# Predicted Effects of Minibinder Mutations Against an EfeO-Type Cupredoxin-Like Protein

The target is the EfeO-type cupredoxin-like domain-containing protein from Pseudomonadota bacterium.

Target sequence: MKRGKIYMVLASSLYLAACGAGEDGFVEPTGNRLAEISAIVEAVDWSNAEERTVVLDEFNFTPANLTFKINQPYELTLSNGGGVGHNFVSSAFFDSIAVKGLVFADGEVNLPLLESVALETGESKILIFVPLTAGTFPLVCDQPLHETFGMEGMITIE

Starting design, a minibinder of 71 residues: GIVDELEREMEAFVDRYPDASPEEFDEAFERIAKRLLKNVPPSEQQRFKKLFMALYERLKREHERRRRRRQ

The two are predicted to dock like this:
């Protein structure tokens, strides 16, 4: 039981040519973005968070269409039930939410700035967030051929 | 069948374009795969997509190995 390690938000992605999932897509903060996100997260009543699940496999997000409400906090479990790595990629969606944390089997990243989440076979991660901006955002897996074979969806904040 | 046909077309592609970038290789594979899948019944789509992925991984490794030796 060694849960609760906090990883640095500013970790740069190491380029990998591996066949599995990539790495989580962390974004460099600009201006006072981290301070803004921290203040928003501190103001949220996380006891009201709704639980949601998306399963990734070859070649689907299930469900493929996700809807979230502005200012409603969520705990979204992303689970890879497939035989290869998959990525949950939606930079515009991530720009429209405040992320409290990304929880994985042996740790957590606090207040991460993301554009994607990577999941190896059998891996699950929990995205803890509150939506800030209404919109409709594309969702894809960016592993080679996966989008072409139908691994895409849509995220709506309303 | 269509797996052998995809392999033959990709072999012709890399013979013609031995220095194709990873992106150009992927674009070619995707274009040919989509065309060949058009006539596959819905109940067989998943099976052939998985077969195409296995072929893709093998051919991509061979292409990258050949590119490294030419450089």
């Amino acid at each position: 039981m060694k849960r609760g390690k906090i990883y640095m938000v500013l970790a740069s992605s190491l380029y990998l040519a591996a066949c599995g999932a990539g790495e989580d897509g962390f974004v460099e903060p600009t201006g006072n973005r981290l301070a803004e996100i921290s203040a928003i997260v501190e103001a949220v009543d996380w006891s009201n968070a709704e639980e949601r699940t998306v399963v990734l496999d070859e070649f689907n997000f299930t469900p493929a269409n996700l809807t979230f409400k502005i200012n409603q906090p969520y705990e979204l479990t992303l689970s890879n039930g497939g035989g290869v790595g998959h990525n949950f990629v939606s930079s515009a969606f991530f720009d429209s939410i405040a992320v409290k944390g990304l929880v994985f089997a042996d740790g957590e990243v606090n207040l991460p700035l993301l554009e994607s989440v990577a999941l190896e076979t059998g891996e699950s991660k929990i995205l803890i967030f509150v939506p800030l901006t209404a919109g409709t955002f594309p969702l894809v897996c960016d592993q080679p051929l996966h989008e072409t074979f139908g691994m895409e969806g849509m995220i709506t904040i309303e | 069948g269509i797996v052998d046909e995809l392999e033959r077309e990709m072999e012709a592609f890399v013979d013609r374009y031995p220095d194709a970038s990873p992106e150009e290789f992927d674009e070619a594979f995707e274009r040919i795969a989509k065309r060949l899948l058009k006539n596959v019944p819905p109940s067989e789509q998943q099976r052939f997509k998985k077969l195409f992925m296995a072929l893709y991984e093998r051919l991509k490794r061979e292409h990258e190995r050949r590119r490294r030796r030419r450089q």

All structures and effects described here are computed expectations, and real binding may differ.

## Glu30Asp and Leu55Asp

Mutations: Glu30Asp with Leu55Asp. Binding call: predicted to be much weakened relative to the working design, which at this point is the starting sequence and stays so. Glu30, on the binder's second helix, lies against target Leu145 and Thr148. Asp30 keeps both contacts and adds a hydrogen bond to Thr148. Leu55, on the third helix, has no steady target contact before or after mutation, but binder Phe52 nearby loses its packing on target Phe149. A plausible reason is that a charge replacing a nonpolar side chain at position 55 disturbs the third helix's surroundings.

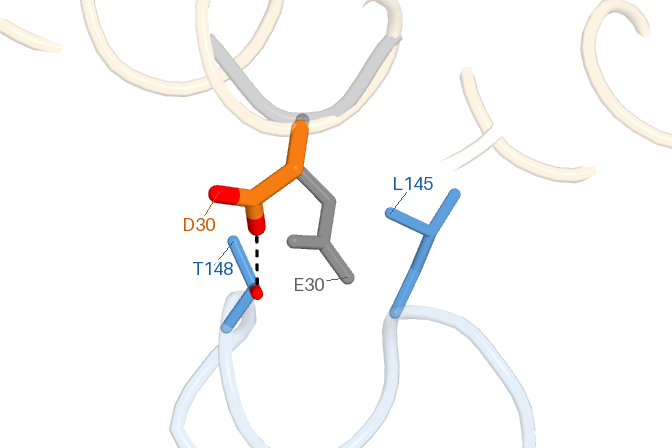
Close-up of Glu30Asp with target residues Leu145 and Thr148; the old side chain is gray, the new one orange and the target blue. These views use one predicted model apiece and draw its polar contacts as dashes; the text goes by what most predictions agree on, which may be fewer bonds.

## Glu27Ala and Gln46Arg

Should the binder carry Glu27Ala and Gln46Arg, its affinity for the target is predicted to hold steady. The working design is retained. Glu27, on the second helix, makes no steady contact with the target, and neither does Ala27. Gln46, on the third helix, hydrogen-bonds to the backbone of target Glu58, and Arg46 does the same. The preserved hydrogen bond probably accounts for the small effect: both side chains are polar and long enough to make it.

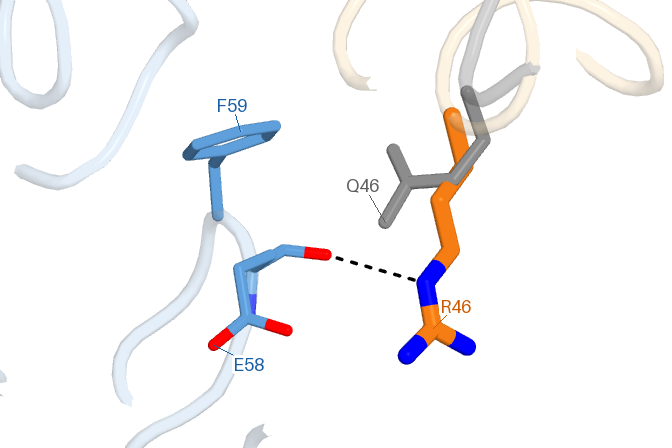
Close-up of Gln46Arg with target residues Glu58 and Phe59.

## Ile2Leu, Val14Ala and Glu30Asp

The way the model sees it, the combination of Ile2Leu, Val14Ala and Glu30Asp is a loss for binding, and the working design does not change. Positions 2 and 14 are on the first helix, without steady target contacts in either version. Asp30 again packs on target Leu145 and Thr148 and gains a hydrogen bond to Thr148. The contacts therefore do not explain the predicted loss, and the mutant does not show which mutation causes it.

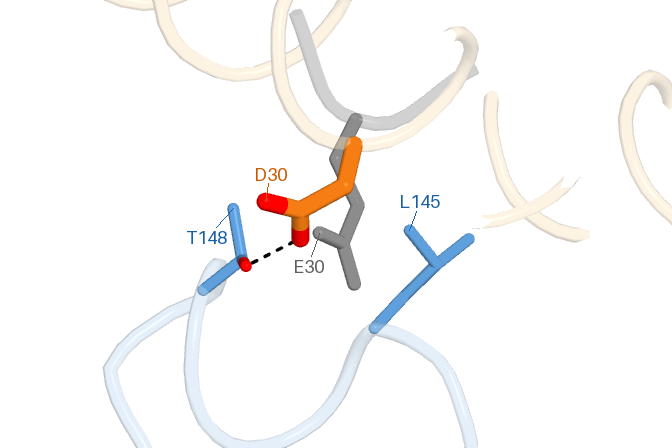
Close-up of Glu30Asp with target residues Leu145 and Thr148.

## Phe29Ile and Tyr56Arg

With Phe29Ile and Tyr56Arg, predicted binding weakens by a large margin, so neither mutation is carried forward. Phe29, on the second helix, packs on target Leu145, whereas Ile29 only grazes it. Tyr56, on the third helix, packs on target Pro144 and Leu145, and Arg56 still reaches both. The likely cost is aromatic surface, since both mutations remove a ring from a nonpolar patch of the target. Their separate contributions remain unknown.

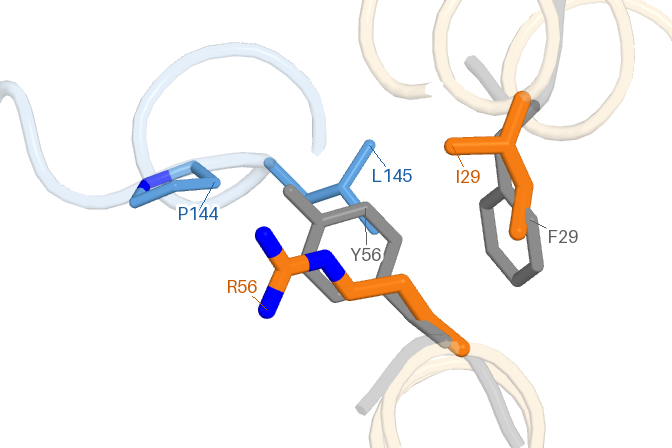
Close-up of Tyr56Arg and Phe29Ile with target residues Pro144 and Leu145.

## Phe29Leu and Tyr56Leu

Computed Phe29Leu and Tyr56Leu versus the working design: the outcome is strongly negative for predicted binding, and the working design stands. Leu29 keeps the contact with target Leu145, but Leu56 loses Tyr56's packing on Pro144 and Leu145. The modelled pose shifts, and new contacts appear elsewhere: binder Glu30 hydrogen-bonds to Thr148, and binder Phe52 packs on Leu145. These gains do not appear to compensate for the two lost aromatic rings.

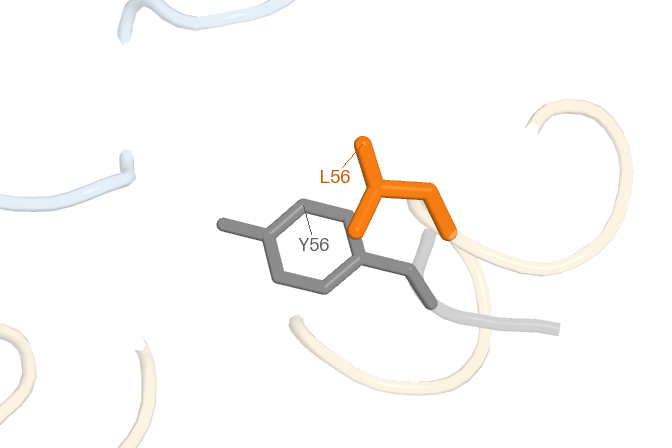
Close-up of Tyr56Leu, with the old binder laid onto the new pose; no target residue is close enough to be drawn.

## Phe29Tyr, Lys49Asn and Met53Ile

Mutations: Phe29Tyr, Lys49Asn and Met53Ile. Binding call: much weakened in the prediction, leaving the working design as it was. Before mutation, Phe29 packs on target Leu145. Lys49, on the third helix, packs on Phe59 and Phe149 and hydrogen-bonds to the backbone of Phe149. Met53, one turn further along, touches Phe59, Leu145, His146 and Phe149. The mutant has no reliably modelled pose, so its new contacts cannot be read. Shorter side chains at positions 49 and 53 may be part of the problem.

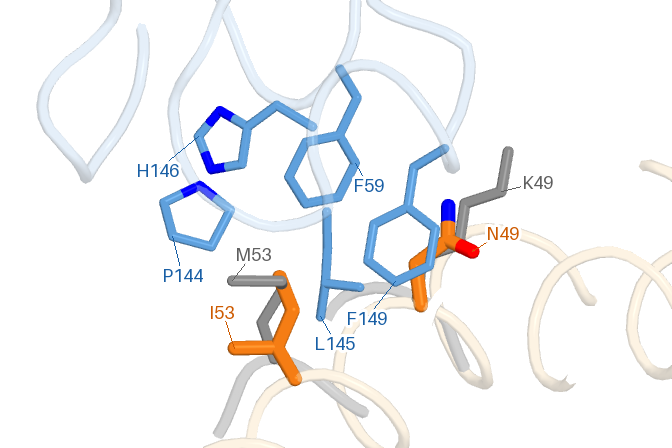
Close-up of Met53Ile and Lys49Asn with target residues Phe59, Pro144, Leu145, His146 and Phe149.

## Glu30Arg and Lys49Gly

Should the binder carry Glu30Arg and Lys49Gly, its affinity for the target is predicted to fall sharply. The starting sequence remains the working design. Glu30 packs on target Leu145 and Thr148, and Arg30 reverses its charge. Gly49 has no side chain with which to replace the packing of Lys49 on Phe59 and Phe149 or its hydrogen bond to the Phe149 backbone. That loss is a reasonable suspect, but the model settles on no dependable pose and the two mutations are not separated.

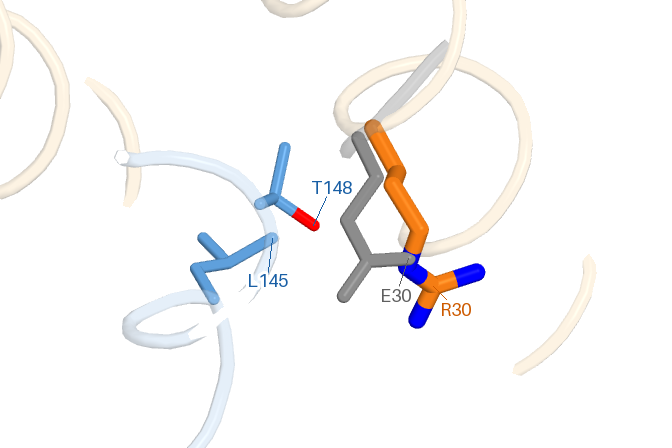
Close-up of Glu30Arg with target residues Leu145 and Thr148.

## Glu30Leu, Lys34Asn and Lys49Ala

In the model's view, Glu30Leu, Lys34Asn and Lys49Ala together are a large loss for binding, and none is kept. Glu30 and Lys34, both on the second helix, pack on target Thr148, with Glu30 also touching Leu145. Lys49 supplies the contacts with Phe59 and Phe149. Again the mutant's pose is too uncertain to compare contacts. Alanine is too short and nonpolar to reproduce what Lys49 does, which may contribute to the result.

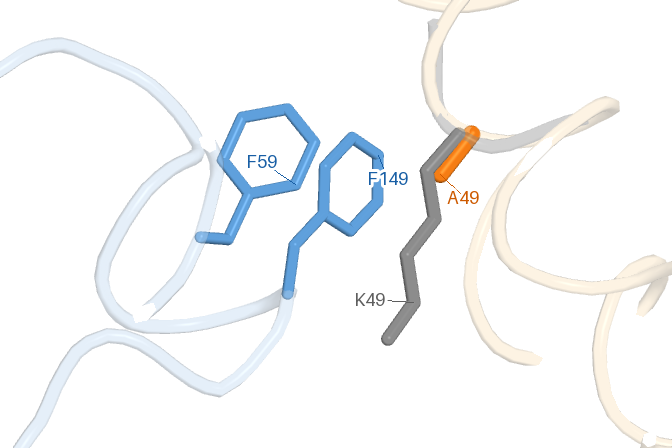
Close-up of Lys49Ala, with the mutant laid onto the earlier design's pose, and target residues Phe59 and Phe149.

## Lys34Arg, Leu37Tyr and Tyr56Arg

With Lys34Arg, Leu37Tyr and Tyr56Arg, predicted binding weakens greatly, and the working design is unchanged. Locally, the contacts look respectable. Arg34 forms a salt bridge with target Glu147, Tyr37 packs on Thr148 as well as the Phe149 that Leu37 touches, and Arg56 still packs on Pro144 and Leu145. The pose shifts, however. Binder Gln46 and Lys49 lose their hydrogen bonds to the backbones of Glu58 and Phe149, and binder Met53 loses Phe59. Binder Glu30 gains a hydrogen bond to Thr148 but also sits near the like-charged Glu147. The lost contacts probably outweigh the new ones.

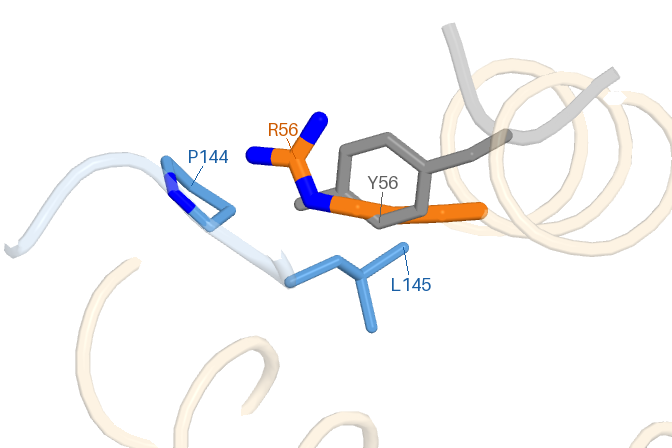
Close-up of Tyr56Arg with target residues Pro144 and Leu145.

## Gln46Phe and Lys50Met

Computed Gln46Phe and Lys50Met versus the working design: the outcome is flat for predicted binding, and the working design is retained. Phe46 gives up the hydrogen bond to the backbone of target Glu58 and packs on that residue instead. Lys50, on the third helix, makes only slight contact with Glu58 and Phe59, while Met50 packs on both. The added nonpolar contact may offset the lost hydrogen bond.

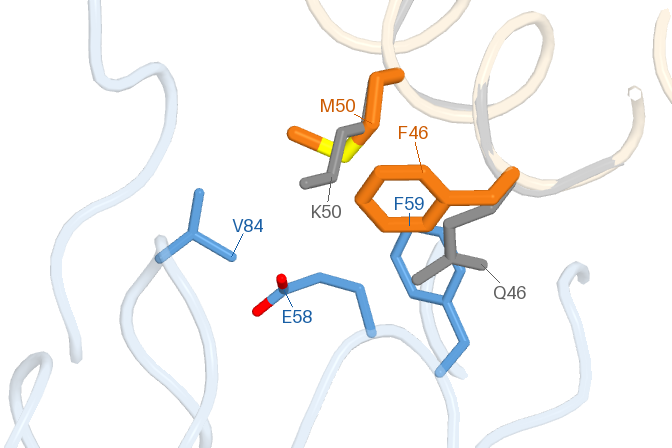
Close-up of Lys50Met and Gln46Phe, with the old binder laid onto the new pose, and target residues Glu58, Phe59 and Val84.

## Phe29Trp, Gln46Asn and Glu57Thr

Mutations: Phe29Trp, Gln46Asn and Glu57Thr. Binding call: much weakened, as predicted, and the working design holds. Phe29 packs on target Leu145, Gln46 hydrogen-bonds to the Glu58 backbone, and Glu57 on the third helix has no steady target contact. No trustworthy pose emerges for the mutant. Trp29 may be too bulky for the space Phe29 occupies, and Asn46 is shorter than Gln46, but the prediction cannot say which mutation matters.

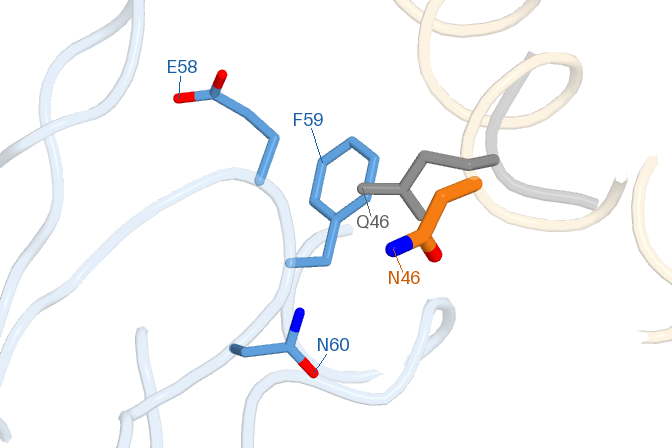
Close-up of Gln46Asn with target residues Glu58, Phe59 and Asn60.

## Met10Gln, Glu30Asp and Lys50Leu

Should the binder carry Met10Gln, Glu30Asp and Lys50Leu, its affinity for the target is predicted to rise. All three mutations enter the working design. Position 10, on the first helix, has no steady target contact. Asp30 keeps Leu145 and Thr148 and adds its hydrogen bond to Thr148, while Leu50 packs on Glu58 and Phe59, where Lys50 only grazes them. In the shifted pose, binder Phe52 gains Leu145, but Phe29 loses its packing there and Leu37 loses Phe149. The nonpolar side chain at position 50 is a likely contributor, though the mutations are not tested apart.

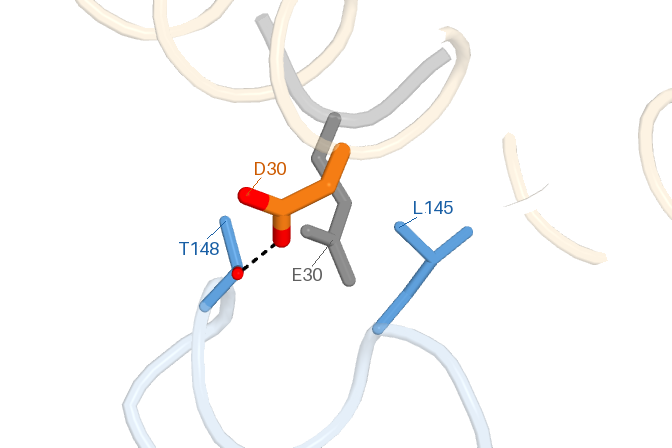
Close-up of Glu30Asp with target residues Leu145 and Thr148.

## Met53Trp and Arg69Ala

On the model's reading, Met53Trp with Arg69Ala is a gain for binding, and both mutations join the working design. Met53 packs on target Phe59, Leu145 and Phe149. Trp53 keeps the first two, gives up Phe149 and adds Val84 and His146. Binder Leu37 regains packing on Phe149. Position 69, near the end of the third helix, has no steady target contact in either version. The larger aromatic surface of tryptophan is the probable source of the gain.

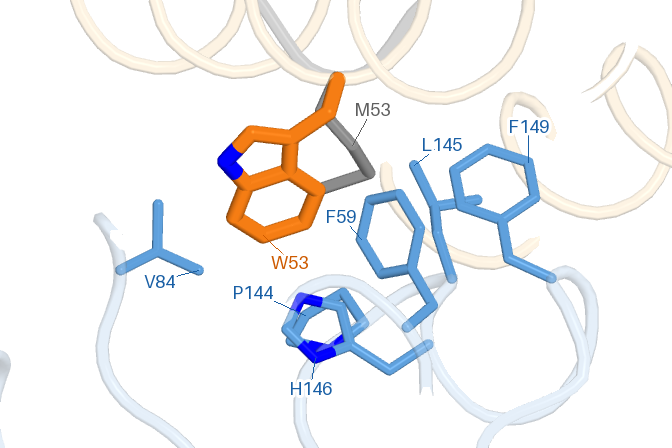
Close-up of Met53Trp with target residues Phe59, Val84, Pro144, Leu145, His146 and Phe149.

## Val14Ser, Tyr17His and Trp53Phe

With Val14Ser, Tyr17His and Trp53Phe, predicted binding weakens by a large margin, so the working design keeps Trp53. Position 14, on the first helix, and position 17, in a loop, lack steady target contacts throughout. Phe53 packs only on target Phe59, losing Val84, Leu145 and His146. Binder Phe29 and Asp30 gain packing on Leu145, Asp30 also packs on Thr148, and Phe52 loses Leu145. Phenylalanine is aromatic but smaller than tryptophan, which fits the narrower contact.

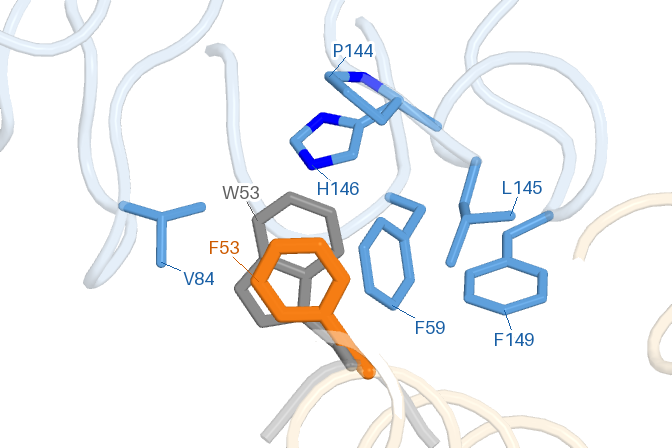
Close-up of Trp53Phe with target residues Phe59, Val84, Pro144, Leu145, His146 and Phe149.

## Asp26Asn, Gln46His and Leu50Val

Computed Asp26Asn, Gln46His and Leu50Val versus the working design: the outcome is negative for predicted binding, and nothing is carried forward. On the second helix, Asn26 packs on target Pro144 just as Asp26 does. His46 loses the hydrogen bond to the Glu58 backbone and merely brushes that residue. Leu50 lightly touches Glu58 and Phe59, whereas the smaller Val50 reaches only Phe59. Reduced contact at positions 46 and 50 probably contributes.

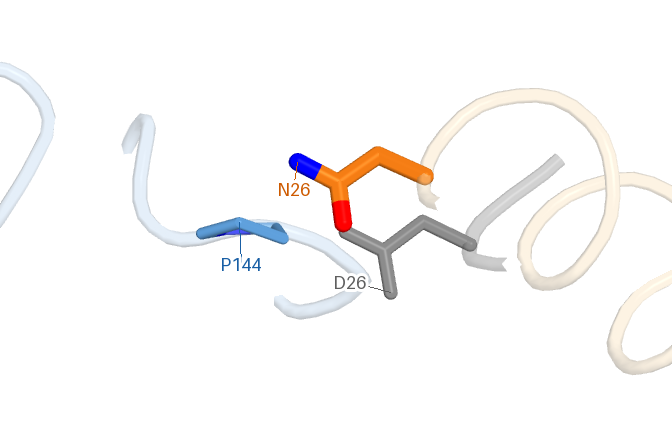
Close-up of Asp26Asn with target residue Pro144.

## Phe29Pro and Leu50Phe

Mutations: Phe29Pro and Leu50Phe. Binding call: predicted to be much weakened relative to the working design, which remains in place. Phe29 and Pro29 both make only marginal contact with target Leu145. Phe50 keeps a light touch on Phe59 but loses Glu58. These small differences hardly explain so large a loss. Proline fits poorly within a helix, so damage to the binder's second helix is a plausible cause.

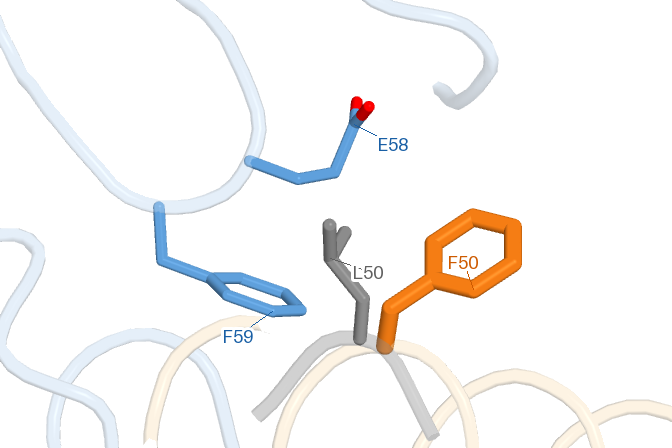
Close-up of Leu50Phe with target residues Glu58 and Phe59.

## Asp30Met and Leu50Ile

Should the binder carry Asp30Met and Leu50Ile, its affinity for the target is predicted to fall, and the working design stays as it is. Asp30 hydrogen-bonds to target Thr148. Met30 packs on Leu145 and Thr148 but loses that hydrogen bond. Ile50 lightly touches Phe59 and no longer reaches Glu58. The lost polar contact at position 30 may matter, but the two mutations are not separated.

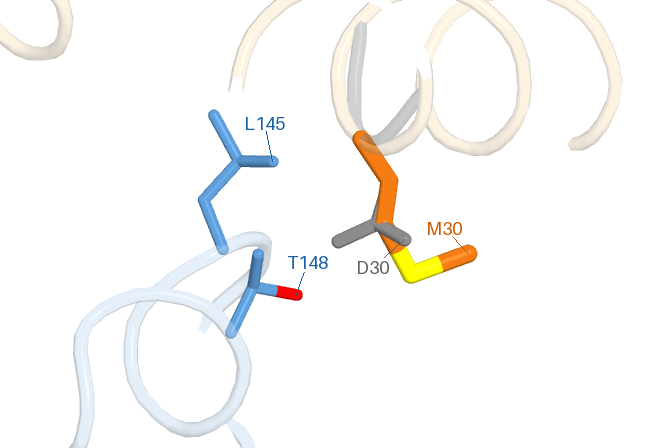
Close-up of Asp30Met, with the old binder laid onto the new pose, and target residues Leu145 and Thr148.

## Final Design

The best design overall carries Met10Gln, Glu30Asp, Lys50Leu, Met53Trp and Arg69Ala, and its predicted binding is far better than that of the starting sequence.

Final design: GIVDELEREQEAFVDRYPDASPEEFDEAFDRIAKRLLKNVPPSEQQRFKLLFWALYERLKREHERRRRARQ

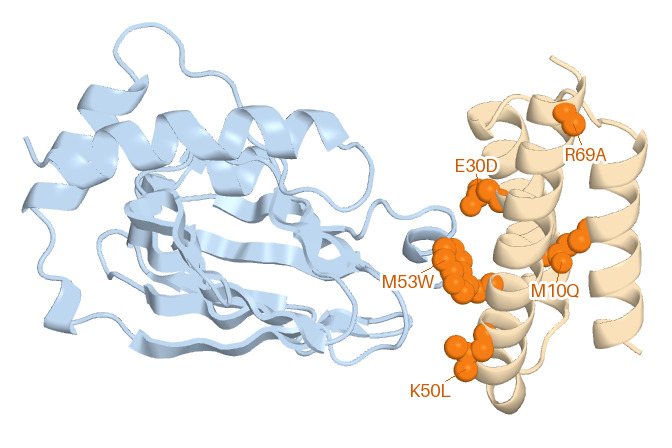
The whole final complex, with the target pale blue, the binder pale orange and the side chains that differ from the start shown as orange spheres.

## What This Target Wants From a Binder

The predictions favor a two-helix surface that covers target residues Pro144 to Phe149 and reaches across to Glu58, Phe59 and Val84. Position 53 is its clearest anchor and favors a broad side chain. Tryptophan spans Phe59, Val84, Leu145 and His146, methionine serves less well, and the mutants with isoleucine or phenylalanine there lose heavily.

Aromatic residues are also favored at positions 29 and 56. Every replacement tried, including other aromatics at 29, falls in a much weaker mutant, though always alongside another mutation. Position 49 favors lysine, which combines packing on Phe59 and Phe149 with a hydrogen bond to the Phe149 backbone. The mutants with asparagine, glycine or alanine there all fare far worse.

Next to Glu58, position 46 suits glutamine or arginine, which keep the backbone hydrogen bond. Phenylalanine is tolerated alongside Lys50Met, while asparagine and histidine occur only in weaker mutants. Position 50 favors leucine. Valine, isoleucine and phenylalanine each lose contact with Glu58 there, in mutants that also change other positions.

At position 30, a short acidic side chain can hydrogen-bond to Thr148, but Glu30Asp appears in both weaker and stronger mutants, so its own value is unsettled. Arginine, leucine and methionine appear there only in weaker ones. Lys34 and Leu37 are best left alone until tested singly.

The predictions also advise against proline within the second helix and a charge at position 55, even though position 55 does not touch the target.